# A nanobody against a stationary phase growth adaptation protein

We started with a 122-residue nanobody that lay across a helix and the neighbouring strands of its target, a stationary phase growth adaptation protein from Gammaproteobacteria. Nothing here was measured in the laboratory: both the structures and the effects on binding were predicted by computation.

Target sequence: MIYWNDFVCDGITYPLKHLHPEIWEFTQAAKGDKPEKVYKIRIIYSLHCFTVKGGTKLPYSDNRETRSFCFTRYEDSKMLPEIIKTLEAGYVYHTGRQNFLRIDQGTAKEYEVFFTVTRTQGVDLQIYIQSAYLRTRGHTPKAGKIRFAIIAYNTLIGKKISPPRR

Starting nanobody: QVQLVESGGGLVQPGGSLRLSCAASGFTISTNLMGWYRQAPGKQRELVARFLSGGTPRYADSVKGRFTISGDNAKNTVYLQMNSLKPEDTAVYYCNALVRPSEGSPKLRRYWGQGTQVTVSS

Predicted structure:
Amino acid sequence: MIYWNDFVCDGITYPLKHLHPEIWEFTQAAKGDKPEKVYKIRIIYSLHCFTVKGGTKLPYSDNRETRSFCFTRYEDSKMLPEIIKTLEAGYVYHTGRQNFLRIDQGTAKEYEVFFTVTRTQGVDLQIYIQSAYLRTRGHTPKAGKIRFAIIAYNTLIGKKISPPRR
Amino acid sequence: QVQLVESGGGLVQPGGSLRLSCAASGFTISTNLMGWYRQAPGKQRELVARFLSGGTPRYADSVKGRFTISGDNAKNTVYLQMNSLKPEDTAVYYCNALVRPSEGSPKLRRYWGQGTQVTVSS
């Protein structure tokens, strides 16, 4: 599990507890003969959700690398916990390797959230938020969409997720 | 066609209260992520509170215990009740929505209101 220390710059503290591990009880509603199923999902966040590569003025490190704290990514990351919970009734884009959501900001860039879903000990599933940042339109991977509930079920039972048709 | 219209801002003395309203049209607040942001002069816009219906609201540390976000689904309106106001709460307050343009869409759209001024004078 990954817990991020607050960032301190010029005597100002920038809390990162919103990116600490959280248990989300994802409810897949009853459908036909299938009863409701509740998944316990641990959500964890990468260093990349609030830092950028390079830069030397605002260093922030984990065990593997040093990056630069990014105020824009930091502020945008405050909405990530709630964005992830919107998956309960939603689709994701799926490339065959990664899942992602896109958030149109009304600008030339979109906020893109990339994540994986795996089995783990202690809960049913883990969502790892690999990155979350603004990307210029037109550079996003092409992908079809698939319901998050299908990803959750197949991952739980060890079934591979085929890339959805575009 | 999506619109967010804030109201309820104004001038208030320290320790006073205000209730901001955000009337939404073109989408249903009960199924979309709603929030309040604020921007003081010379500062970056910051998240104050966010609300997804059925979930626990979340607040910036600087306003916890003083501010409450809530929704009225029948009026399609989100509120920010602001109590024990301080001069540092002076800012333009913006309503924000993350909206799914169709059921389940993996592409969301962010919308902002035009803002309402809150001034806490000493």

Residues are numbered sequentially along each chain, without an antibody numbering scheme. Along the target's helix, the nanobody's Leu33, Leu47 and Leu98 touched Glu82, Lys78 and Ile83, respectively, while its Arg50 and Arg58 formed salt bridges with Glu82. The long CDR3 loop reached over to the strands, making backbone hydrogen bonds with the target's Tyr91, Arg102 and Asp104.

Each candidate was built from the best design so far, which we will call the template, and compared with it. All substitutions were in the nanobody.

## CDR3 along the target's strand

We begin with R109D, which left predicted binding about the same. Arg109 in CDR3 had rested against the target's Asp104, and the new aspartate put one negative charge near another. That would ordinarily be unfavourable, so the indifference suggested that this side chain mattered little. The template stayed as it was.

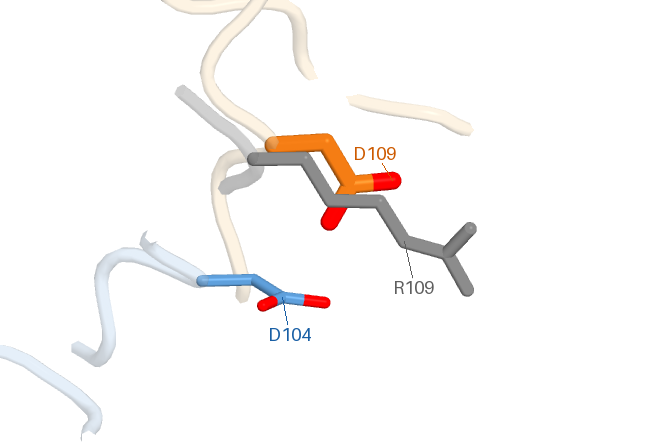
R109D beside the target's Asp104, with the old side chain in gray, the new one in orange and target residues in blue. Each close-up shows one of several predicted models, with close polar atoms joined by dashes; some don't hold up in repeat predictions, and the text doesn't count them.

K107L, two residues earlier, gave a predicted gain. Lys107 had formed a salt bridge with the target's Glu110, but it also lay close to the positive Arg102 and Arg137. Leucine gave up the bridge and kept the contact with Arg102, while the nanobody's Arg50 picked up the target's Met79. Relief from repulsion probably outweighed the lost charge pair. This candidate became the template.

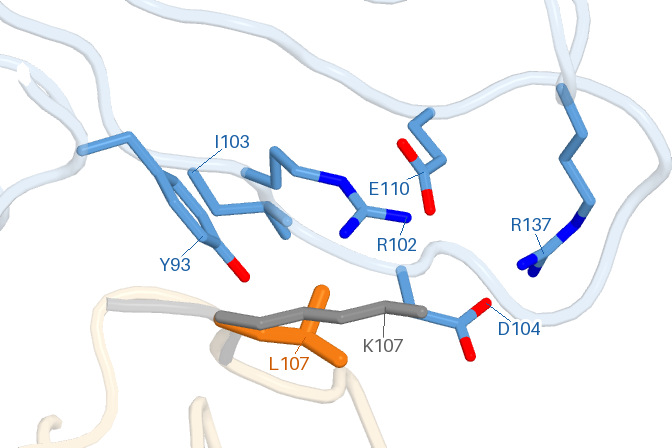
K107L among the target's Tyr93, Arg102, Ile103, Asp104, Glu110 and Arg137.

With R109K, the prediction hardly moved. In the new template Arg109 formed a salt bridge with the target's Asp104, whereas lysine only grazed that residue. As with aspartate, the side chain at 109 seemed to contribute little, and we kept arginine.

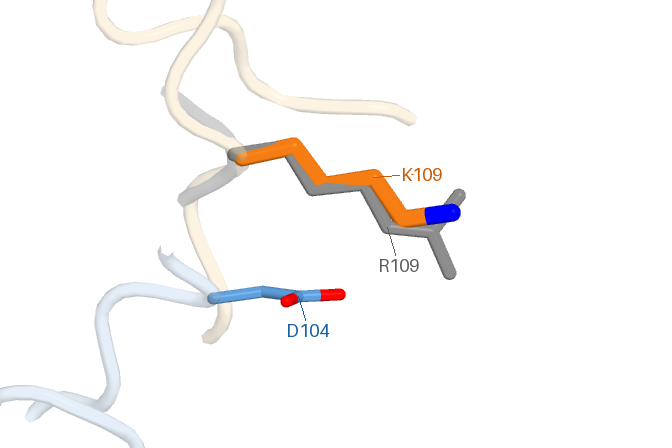
R109K next to the target's Asp104.

P106Y produced a large predicted loss. Pro106 in CDR3 had nestled among the target's Tyr91, Val92, Tyr93 and Lys145, with a backbone hydrogen bond to Arg102. With tyrosine, the complex could not be modelled reliably, so we had no new contacts to inspect. Proline is compact and restricts the backbone, and either property could have been needed here. It stayed in the template.

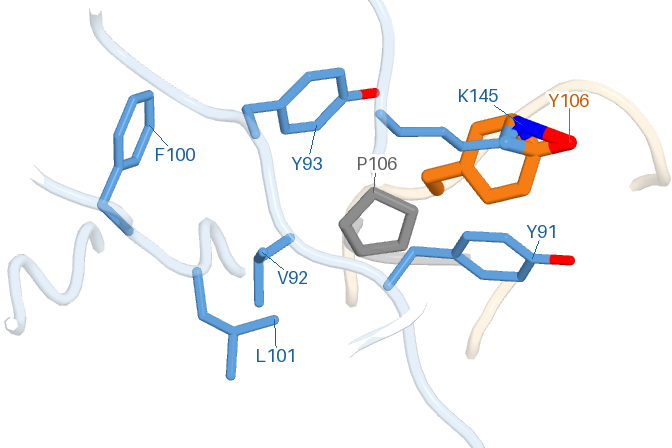
P106Y with the target's Tyr91, Val92, Tyr93, Phe100, Leu101 and Lys145.

## The helix face and the CDR3 loop

The next candidate combined L52F/R100Y/R110H, and the predicted loss was large. In CDR2, Phe52 touched the target's Lys85 and Thr86, just as leucine had. In CDR3, Tyr100 exchanged arginine's hydrogen bonds to Thr86 for a contact with Gly90. His110 touched the target's Met79 but lost the backbone bond to Asp104 and the hydrogen bond to Gln105. Farther away, the salt bridge from the nanobody's Asp61 to the target's Lys17 also disappeared. The missing polar contacts were a plausible cause, but we could not assign the result to any one substitution, and none was kept.

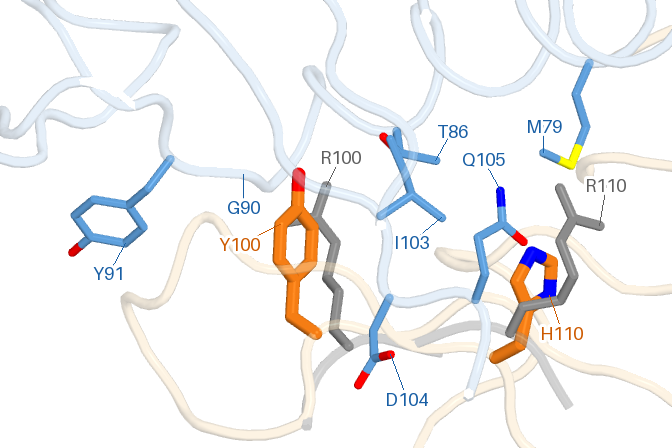
R100Y and R110H with the target's Met79, Thr86, Gly90, Tyr91, Ile103, Asp104 and Gln105.

L33F, in CDR1, led to a predicted loss. In the template, Leu33 fitted against Met79, Glu82 and Ile83 on the target's helix. Phenylalanine instead met Lys85 and Thr86, farther along, and the nanobody's Leu47 lost its backbone hydrogen bond to the target's Glu75. The ring apparently could not use the space that suited a branched aliphatic side chain, and leucine remained.

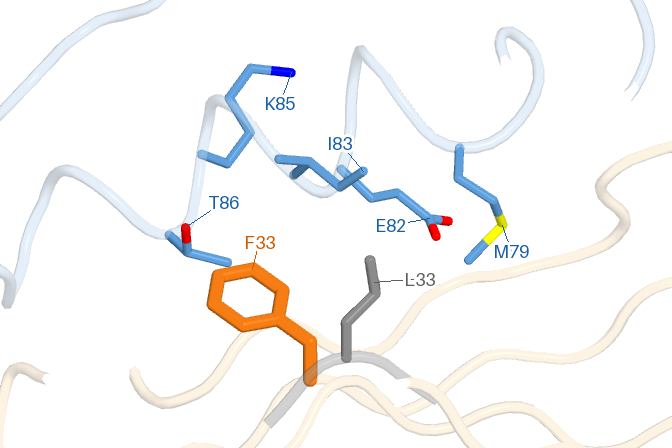
L33F beside the target's Met79, Glu82, Ile83, Lys85 and Thr86.

For T56N/P106W/R109H, we saw a large predicted loss. Thr56 in CDR2 had made no consistent contact, Pro106 had sat against the target's strands, and Arg109 had paired with the target's Asp104. No trustworthy arrangement emerged for the new complex. Given the earlier results at 106 and 109, the bulky tryptophan was the likeliest cause, although this candidate did not isolate it. The template was unchanged.

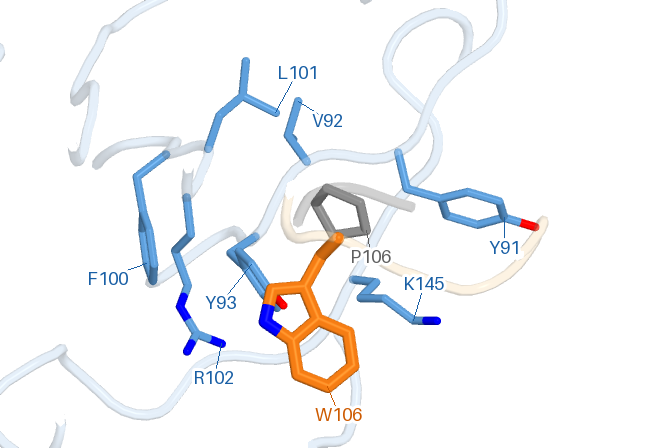
P106W, laid onto the earlier design's pose, with the target's Tyr91, Val92, Tyr93, Phe100, Leu101, Arg102 and Lys145.

A predicted loss followed R110F. Phenylalanine preserved the backbone bond to the target's Asp104 and touched Met79, Ile103 and Gln105, but its ring could not replace arginine's hydrogen bond to Gln105. Elsewhere, the nanobody's Leu98 lost contact with Ile83, and its Arg100 lost a hydrogen bond to Thr86. The added hydrophobic contact seemed too little to pay for these changes, so Arg110 stayed.

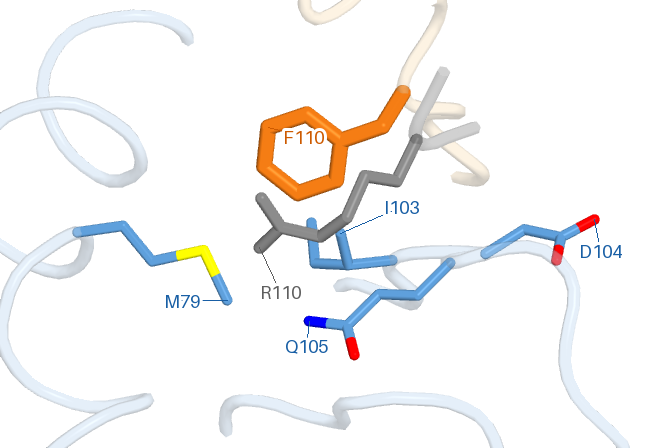
R110F with the target's Met79, Ile103, Asp104 and Gln105.

P106L came out as a large predicted loss. Proline's fit against the target's Tyr91, Val92, Tyr93 and Lys145 again gave way to a complex that could not be placed with any certainty. Leucine is hydrophobic and smaller than the aromatics tried here, which suggested that proline's particular shape or rigidity mattered. We retained Pro106.

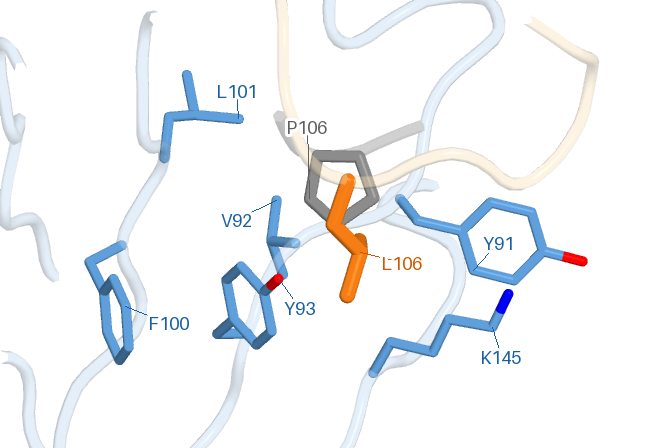
P106L with the target's Tyr91, Val92, Tyr93, Phe100, Leu101 and Lys145.

## CDR2 and the first half of CDR3

Turning to CDR2, R50Y brought a predicted gain. Arg50 had formed a salt bridge with the target's Glu82 and a hydrogen bond to the backbone of Lys78, besides touching Met79. Tyrosine kept only the Met79 contact, while the nanobody's Leu98 gained one with the target's Ile103. Better hydrophobic packing may have compensated, though the contacts did not fully explain the result. This became the template.

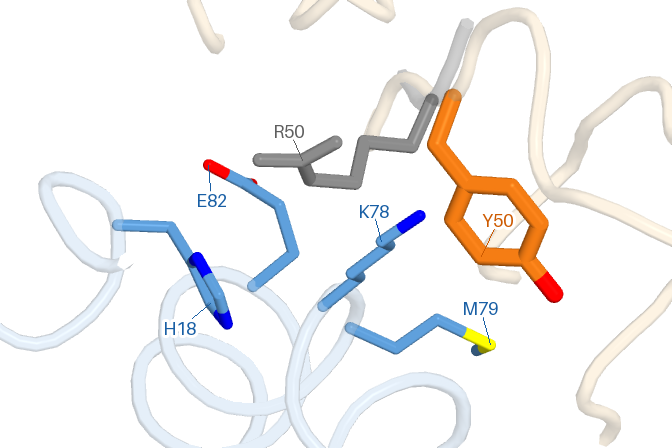
R50Y near the target's His18, Lys78, Met79 and Glu82.

Y50R/L98I/G104E then delivered a predicted gain over that tyrosine design. The restored Arg50 recovered its bonds to the target's Lys78 and Glu82. Ile98 touched Met79, Ile83 and Ile103, the same residues as leucine. Gly104 had made a backbone bond with the target's Tyr91, whereas Glu104 lay against that tyrosine and formed a backbone hydrogen bond to Lys145.

The surrounding loop adjusted as well. The nanobody's Glu103 took over the backbone pairing with Tyr91, and its Arg100 reached Gly90 and the backbone of Tyr91. This new seating of CDR3 may have helped, but the comparison could not divide the credit among the substitutions. All three went into the template.

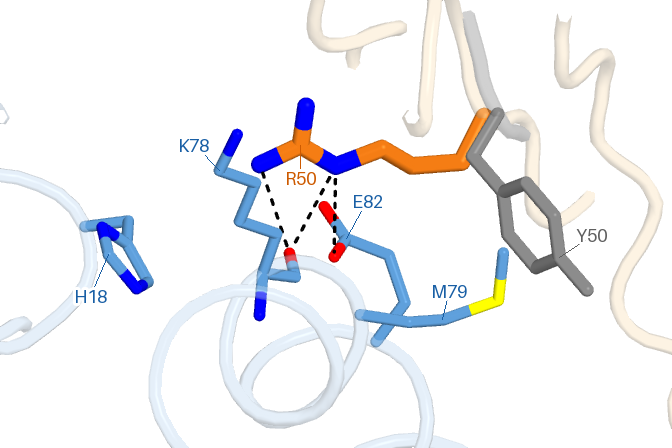
Y50R near the target's His18, Lys78, Met79 and Glu82.

E104F made no appreciable predicted difference. Like glutamate, phenylalanine leaned on the target's Tyr91 and kept the backbone bond to Lys145. A negative charge was apparently unnecessary at this position, despite the lysine nearby. Glu104 stayed.

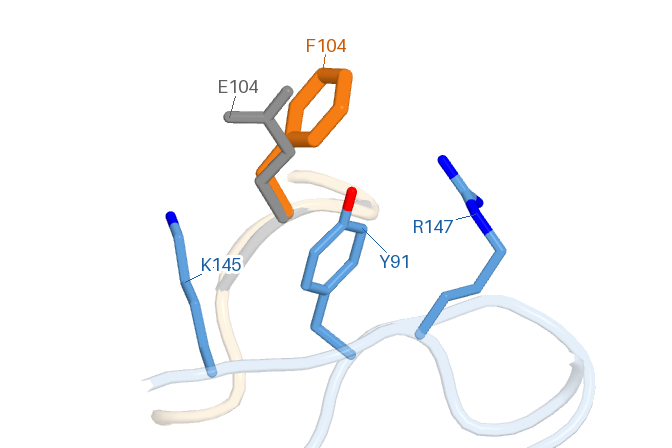
E104F with the target's Tyr91, Lys145 and Arg147.

Tried on this newer template, P106L resulted in a large predicted loss. This time we had contacts to examine. Leucine touched the same target residues as proline, Tyr91, Val92, Tyr93 and Lys145, but the backbone bond to Arg102 was gone. So were the backbone bonds from the nanobody's Glu103 to Tyr91 and from its Glu104 to Lys145. Proline probably held the loop in a shape that allowed these bonds, which would also fit the losses with tyrosine and tryptophan. It remained in place.

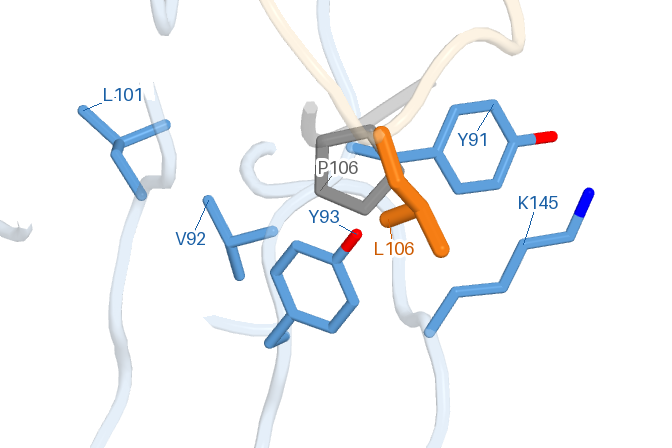
P106L with the target's Tyr91, Val92, Tyr93, Leu101 and Lys145.

## The patch around the target's Met79 and Ile83

Back in CDR1, L33H caused a large predicted loss. Of leucine's partners on the target, histidine kept Glu82 but let go of Met79 and Ile83. The nanobody's framework residues Tyr37 and Leu47 also lost touch with Met79. A polar ring seemed poorly suited to this hydrophobic patch and, like phenylalanine, failed to reproduce leucine's fit. We kept Leu33.

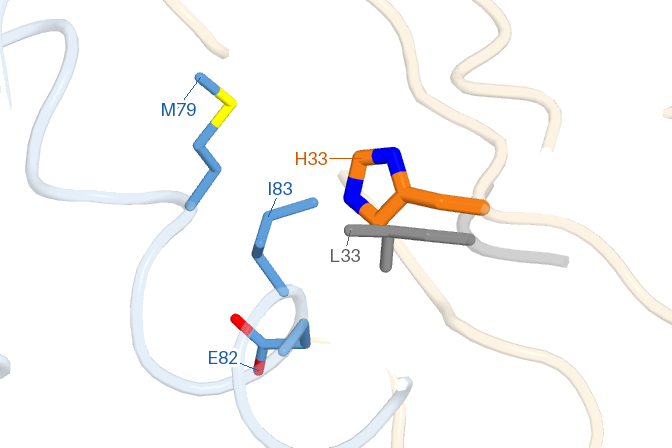
L33H beside the target's Met79, Glu82 and Ile83.

The reversal I98L gave a large predicted loss. Leucine still touched the target's Met79 and Ile83 but no longer reached Ile103. Along the loop, the nanobody's Arg100 lost Gly90 and Tyr91, and its Glu103 lost the backbone pairing with Tyr91. New contacts, including a salt bridge from its Glu104 to the target's Lys145, did not compensate.

This candidate isolated position 98 and showed that isoleucine mattered in this template. Leucine had reached Ile103 in the Tyr50 design, so the explanation probably went beyond reach: isoleucine branches closer to the backbone and may have supported the new seating of CDR3. Ile98 was retained.

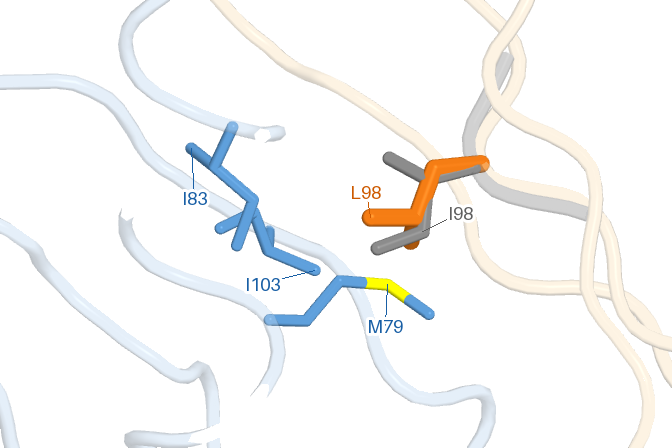
I98L with the target's Met79, Ile83 and Ile103.

## What this target wants from a binder

The best design overall carried L98I/G104E/K107L, with position 50 back at its original arginine. It showed a large predicted gain over the start, and its interface was modelled with confidence.

Final nanobody: QVQLVESGGGLVQPGGSLRLSCAASGFTISTNLMGWYRQAPGKQRELVARFLSGGTPRYADSVKGRFTISGDNAKNTVYLQMNSLKPEDTAVYYCNAIVRPSEESPLLRRYWGQGTQVTVSS

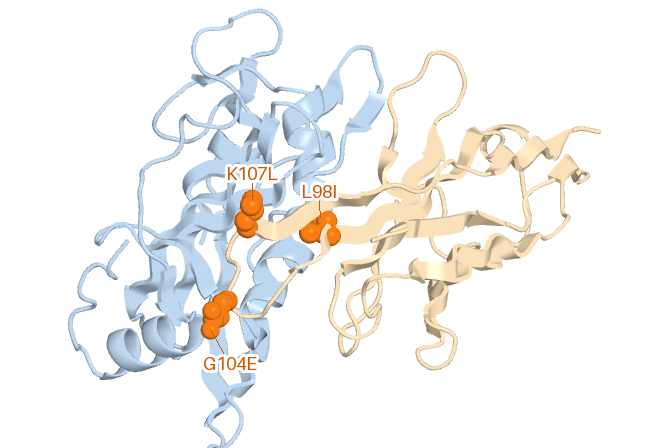
The whole final complex, with the target in pale blue, the nanobody in pale orange and the side chains that differ from the start as orange spheres.

On the helix side, the predictions favored branched aliphatic side chains over the target's Met79 and Ile83: leucine at nanobody position 33 and, in the final setting, isoleucine at 98. Arg50 and Arg58 paired with the target's Glu82, although tyrosine at 50 was preferred in an earlier template.

Along the strands, they favored a CDR3 that kept its backbone bonds to the target's Tyr91, Arg102 and Asp104. That meant proline at 106, uncharged leucine at 107 beside the target's Arg102, and arginine at 110, where it could hydrogen-bond to Gln105. Position 104 accepted glutamate or phenylalanine, and 109 tolerated either charge.

The choices to avoid, by these predictions, were replacing Pro106, putting rings at 33 or 110, returning 98 to leucine in the final loop, and placing a positive charge at 107 among the target's arginines.